The target is a bacterial VOC family protein, with this sequence: MIDHFEIKVVAFEECRVFYKNVLEPLGIELKWSDENAAGFGLSSEPNVRFLIEKGVSNSKCHIAFSASNKLQVSAFHQAGLSLGGKCNGKPGLRKHYAPNYYAAFLIDPEGNNVESVVYL

The starting nanobody, numbered sequentially like the target and not by an antibody scheme, is: QVQLVESGGGLVQAGGSLRLSCAASGFTNIFLILYWYRQAPGKEREWVAAILLSGSQTEYADSVKGRFTISRDNAKNTVYLQMNSLKPEDTAVYYCYVFKGREYWGQGTQVTVSA

Modelled complex:
């Protein structure tokens, strides 16, 4: 499917801290970083699947990360709120999307809509 | 350094109860999930229960719902697994687990349920 995805961010250091912490409950680790870019991927894989790069941000996007259970969705959301992220949807069912669609939404420091989802 | 130490295992008759403890140390982040897993001889390690350490939200495997309760003691940084109505099928080594940048497993505690 998608091999990897990258976003550009102005507030790179803030975004790196944000993503490192909100993705950790999902089993996603920071694989590498320098002063201009950071790469994330599943702890079970060597691959980088999500990247942030310092630069000019032109568009706001929506990204959903897979969770394995409802607690991971809740931990994702709580971690983001603790780091200055904004709630864009509390952990809960989204029956309009699918009967078993359980998700939470955050606005990242760059203004992107970031989601964690599990199908129950 | 994250450290997880299980205790409270033992031998119990079917229908009995045990309370397992996981003493967790070496972290200050409250947005962690602590999991209990178990592994019976010759089987894959399987998930049993989980608790979000920042709150009281919990989840259970279907095989233990209504019989097991996971909880925590905020003051002691300890997570408990109360196991009631035990069955021979619950016989396993029980492990606590946390992911914090990497996987952390306890050494395990043996639970044996006799018929």

All structures here are predictions, and every statement about binding is computed from them, not measured.

Round 1 makes Y35K/I51F, and the variant scores far below the starting design. The nanobody's Tyr35, in CDR1, hydrogen-bonds to target Asn69 and Gln72, while its Ile51, in CDR2, only grazes target Leu71. The variant cannot be placed reliably on the target, and either mutation could be responsible.

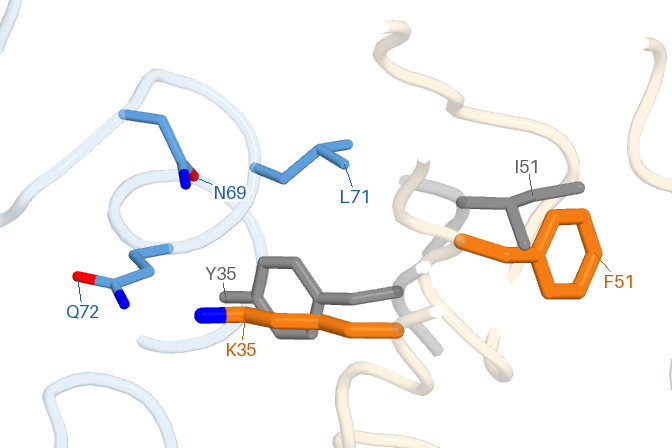
Y35K/I51F near target Asn69, Leu71 and Gln72, with old side chains in gray, new ones in orange and target residues in blue. Here and below, any dashes link polar atoms that lie close in one sampled model; the text goes by what most predictions agree on, which may be fewer bonds.

Round 2 tries F99V/G101D in CDR3, and computed binding goes down. The nanobody's Phe99 rests against target Glu24, Gly27 and Ser43, a patch that the smaller valine hardly reaches. Asp101 loses the backbone hydrogen bond that Gly101 makes to Glu24, and brings a negative charge near target Glu24 and Glu29, which may repel it.

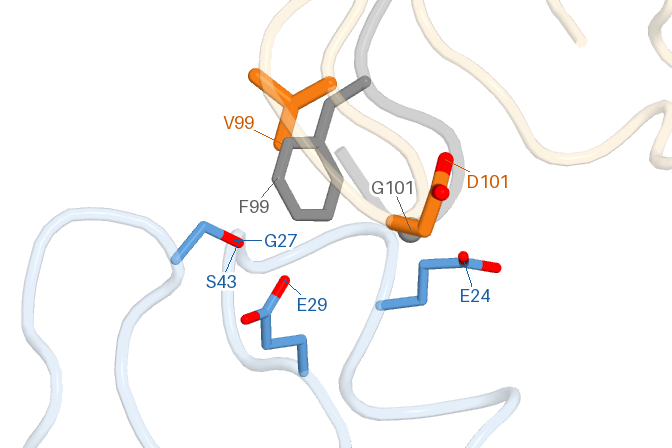
F99V/G101D with target Glu24, Gly27, Glu29 and Ser43.

In round 3, Y35E alone ranks far lower, again without a dependable binding mode. Glutamate can accept hydrogen bonds, but lacks tyrosine's reach, ring and donor hydroxyl. Together with round 1, this suggests that a flexible, charged side chain is a poor partner for target Asn69 and Gln72.

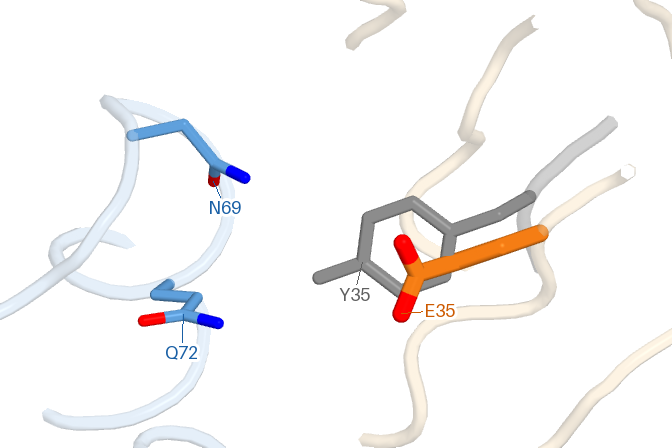
Y35E with target Asn69 and Gln72.

Round 4 combines F31I/L52M/E59D and underperforms in silico. In CDR1, Ile31 gains target Ala75 but loses the contact Phe31 has with Ser82. In CDR2, Met52 touches more of the same target helix than leucine does, while the shorter Asp59 gives up Glu59's salt bridge to target Lys70. The losses plausibly outweigh the added packing.

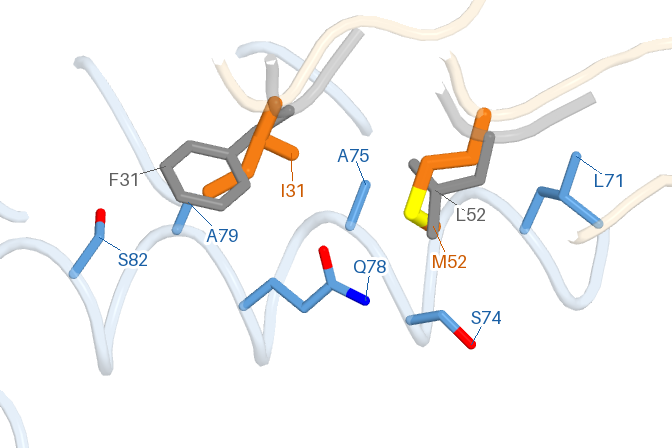
F31I/L52M against target Leu71, Ser74, Ala75, Gln78, Ala79 and Ser82.

S54Q, in round 5, is expected to hurt binding. Ser54 in CDR2 hydrogen-bonds to target Gln78, whereas glutamine only brushes it. Both side chains are polar, so the difference is probably length: serine puts its hydroxyl at a suitable distance.

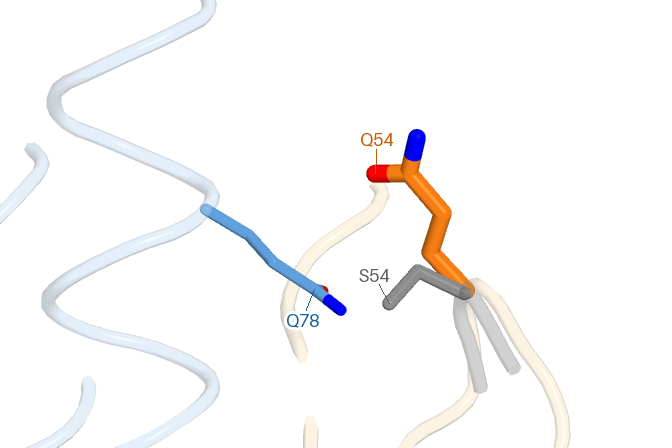
S54Q beside target Gln78.

Round 6 introduces F99H/K100E, which scores above the starting design and becomes the parent. Like phenylalanine, His99 lays a ring against target Glu24 and Gly27, but it also hydrogen-bonds to Ser43 and to both the side chain and backbone of Glu24. The nanobody's Glu100 adds a backbone hydrogen bond to Glu24, which Lys100 scarcely contacts. A polar ring seems to suit this polar patch, though the two mutations share the credit.

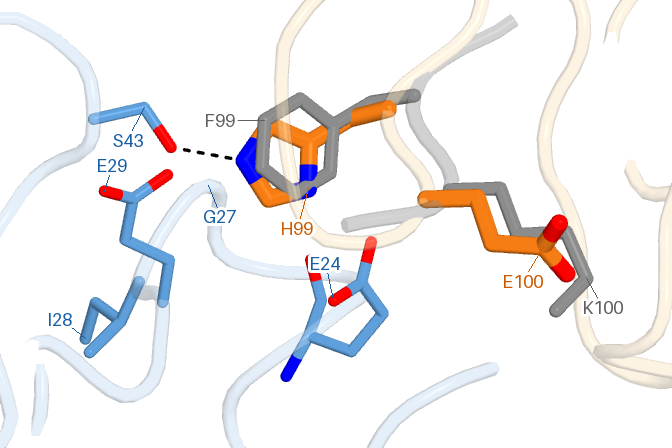
F99H/K100E with target Glu24, Gly27 and Ser43.

With Q57E in round 7, computed binding goes up, and the mutation is kept. This CDR2 position retains its hydrogen bond to target Ser74 but stops packing against Leu71. A carboxylate may accept that bond more strongly than an amide, although the contacts alone do not explain the gain.

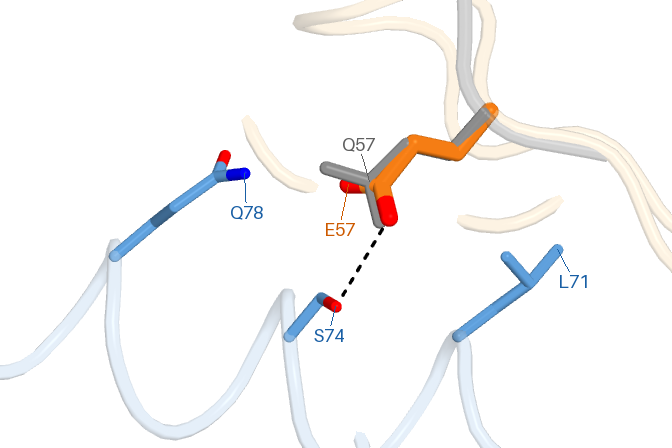
Q57E near target Leu71, Ser74 and Gln78.

Round 8 places two tyrosines in CDR1, N29Y/F31Y, and outperforms the parent in silico, replacing it. Asn29 only skims target Glu24, whereas Tyr29 lies against Asn21, Glu24 and Pro25 and hydrogen-bonds to the Asn21 backbone. Tyr31 keeps phenylalanine's packing on target Gln78, Ala79 and Ser82, adding Ala75 and a hydrogen bond to Ser82. Each tyrosine thus offers a helix both a flat surface and a polar group. Meanwhile, the nanobody's Glu59 trades its salt bridge with target Lys70 for a bond to that residue's backbone.

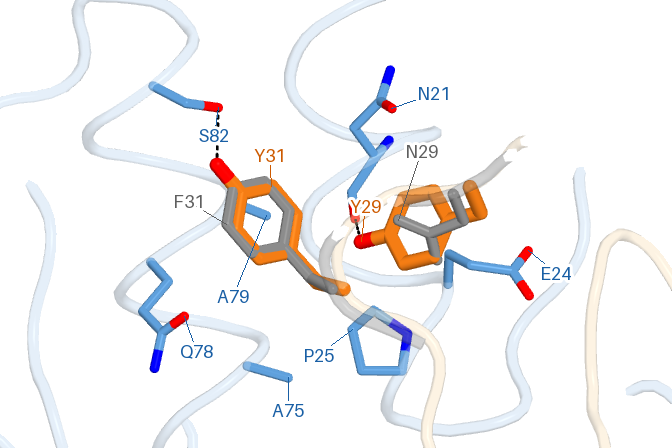
N29Y/F31Y with target Asn21, Glu24, Pro25, Ala75, Gln78, Ala79 and Ser82.

In round 9, I33L/G101S ranks far lower than the parent. Leu33 in CDR1 packs against target Leu71 and Gln72 as isoleucine does, and Ser101 keeps the backbone bond to Glu24 while adding a hydrogen bond to target Lys20. The only loss is the contact of the nanobody's Tyr31 with Ala75. Isoleucine's branching may matter, but so large a drop is not evident from the contacts.

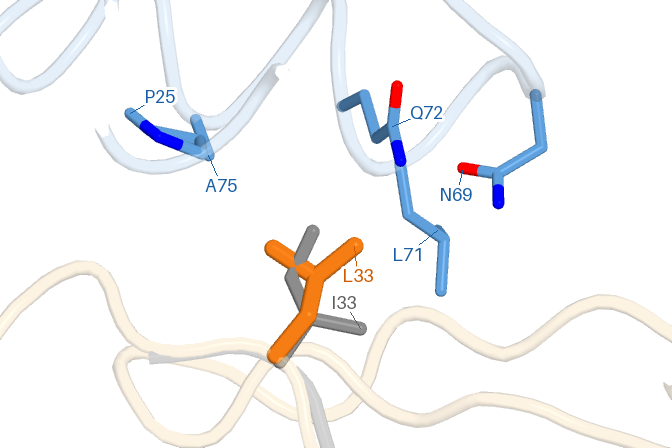
I33L with target Pro25, Leu71, Gln72 and Ala75.

H99S, in round 10, sends computed binding sharply down. Serine makes no lasting contact with the target, so histidine's bonds to Glu24 and Ser43 disappear, as does the backbone bond from neighboring Glu100. Polarity alone is apparently not enough here without the reach to use it.

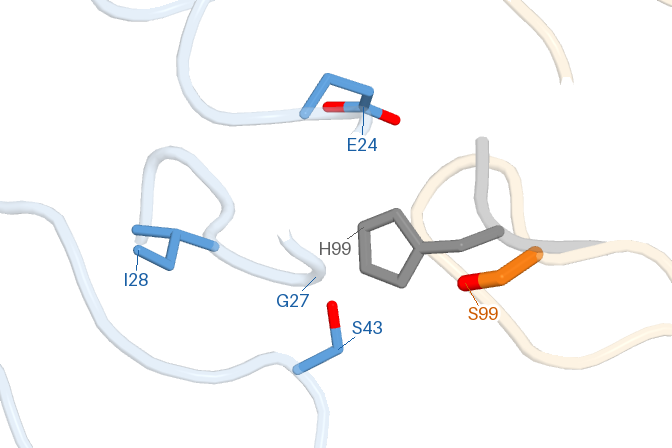
H99S with target Glu24, Gly27 and Ser43.

Round 11 makes I30K/G55S/G101N, which is expected to help binding, and all three are carried forward. Position 30 has no stable target contact before or after, and Ser55 just approaches target Gln78. Asn101 keeps the backbone bond to Glu24 and adds a hydrogen bond to target Lys20, while the nanobody's Leu52 gains packing on Leu71 and Ala75. The Lys20 bond is a tempting explanation, but Ser101 also makes it in round 9, so no single mutation can be credited.

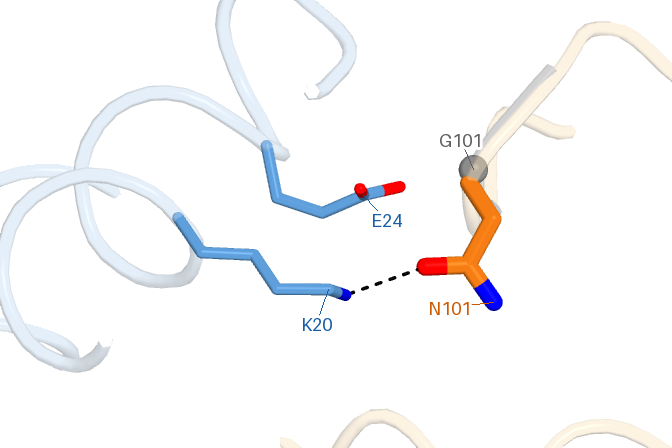
G101N with target Lys20 and Glu24.

Round 12 tests T58V/H99P, and the pair scores far below the parent. Position 58 in CDR2 is at the fringe of target Leu71 with either residue. Pro99, which cannot donate a hydrogen bond and constrains the loop, loses histidine's contacts with target Glu24, Gly27 and Ser43. The nanobody's Tyr35, Glu59 and Glu100 each lose a bond too. Given round 10, removing histidine is the likelier cause.

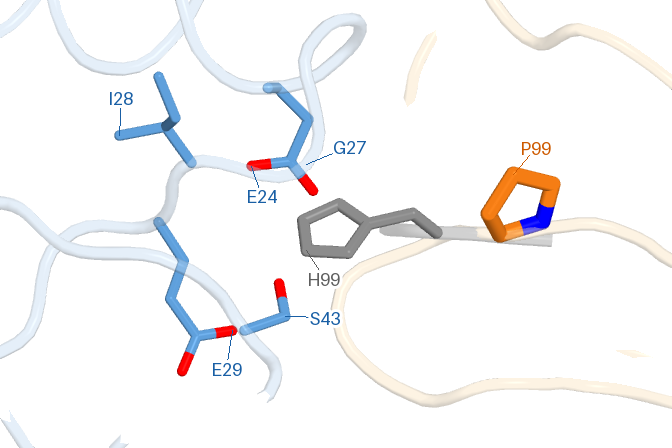
H99P with target Glu24, Gly27 and Ser43.

Y31Q/N101K, in round 13, underperforms in silico by a wide margin. Gln31 still touches target Ala75, Gln78 and Ala79, but loses both the packing and the hydrogen bond at Ser82. Lys101 drops the bond to target Lys20 and places like charges near each other. The nanobody's His99 and Glu100 also each lose a bond to Glu24, so both sides of the interface are disturbed.

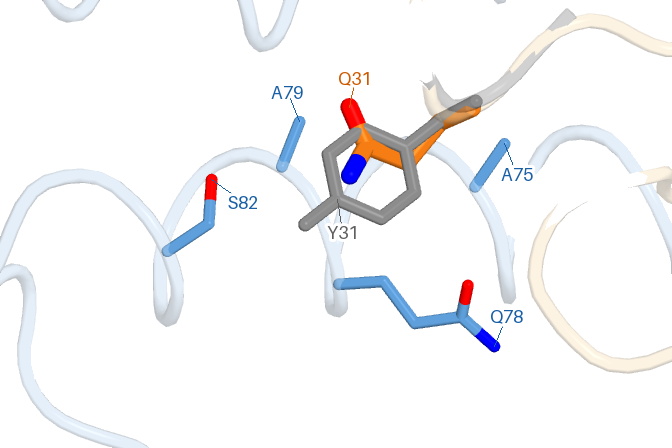
Y31Q with target Ala75, Gln78, Ala79 and Ser82.

Round 14 brings Y29H/E57N, and computed binding goes down steeply. His29 preserves the bond to the target's Asn21 backbone and the contacts with Glu24 and Pro25, but the smaller ring no longer packs against Asn21. Asn57 loses the hydrogen bond to target Ser74 that the longer glutamine and glutamate both make. Shorter reach could be costly at either position.

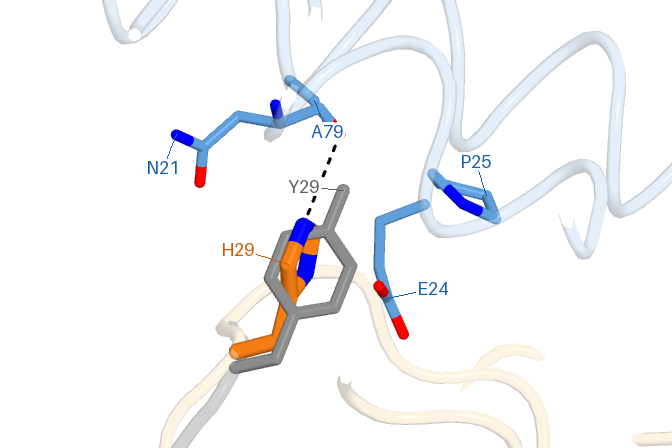
Y29H with target Asn21, Glu24 and Pro25.

In round 15, T58N scores about level with the parent and is not adopted. Threonine and asparagine both make only glancing contact with target Leu71, consistent with a position that contributes little.

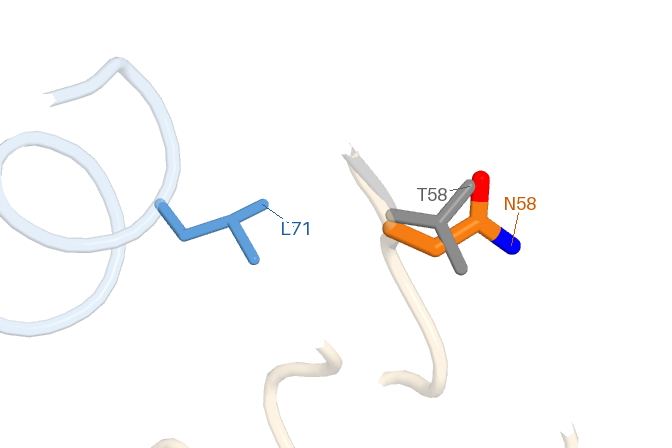
T58N near target Leu71.

Round 16 pairs L52F/T58V and ranks far lower, with no trustworthy placement on the target. In the parent, Leu52 sits against target Leu71 and Ala75, where a rigid phenyl ring may not fit. The tolerance of position 58 for asparagine points toward L52F as the cause, but valine is never tested alone.

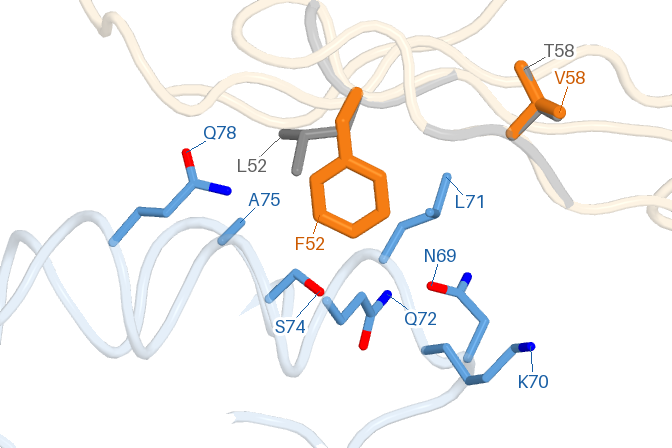
L52F/T58V laid onto the parent's pose, beside target Leu71, Ser74, Ala75 and Gln78.

In round 17, I33W/E59L is expected to hurt binding badly, and the prediction again fails to settle on a binding mode. In the parent, Ile33 packs against target Leu71 and Gln72, while Glu59 touches Lys70 and Leu71 and hydrogen-bonds to the Lys70 backbone. Tryptophan may crowd the first site, and leucine's side chain offers no polar group at the second.

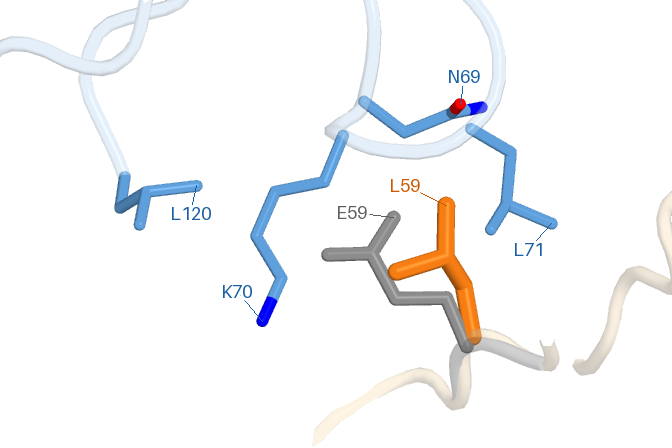
E59L laid onto the parent's pose, near target Asn69, Lys70 and Leu71.

The best design is the one from round 11, carrying N29Y/I30K/F31Y/G55S/Q57E/F99H/K100E/G101N. It has a confidently predicted interface and ranks far above the start in computed binding. Its sequence is: QVQLVESGGGLVQAGGSLRLSCAASGFTYKYLILYWYRQAPGKEREWVAAILLSSSETEYADSVKGRFTISRDNAKNTVYLQMNSLKPEDTAVYYCYVHENREYWGQGTQVTVSA

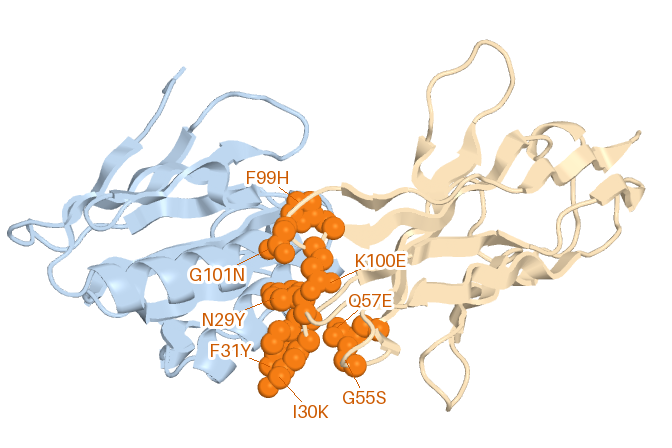
The final complex, with the target in pale blue, the nanobody in pale orange and side chains that differ from the start as orange spheres.

The predictions favor a binder that spans two patches of this target. Around target Lys20 to Gly27 and Ser43, they favor rings that also hydrogen-bond: the nanobody's Tyr29 against Asn21 and Pro25, and above all His99 between Glu24 and Ser43. Glu100 and Asn101 support these with backbone bonds to Glu24, and Asn101 also reaches Lys20.

Along the target helix from Lys70 to Ser82, the favored binder has medium-sized aliphatic residues, Ile33 and Leu52, over Leu71. Around them are polar groups of matching length: Tyr35 for target Gln72, Tyr31 for Ser82, a short Ser54 for Gln78, and the longer Glu57 and Glu59 for Ser74 and Lys70.

The clearest things to avoid, each tested alone, are glutamate at binder position 35, glutamine at 54 and serine at 99. Combined mutations also argue, less firmly, against aromatic bulk at 33 and 52, smaller side chains at 29, 31, 57 and 59, and a charge at 101.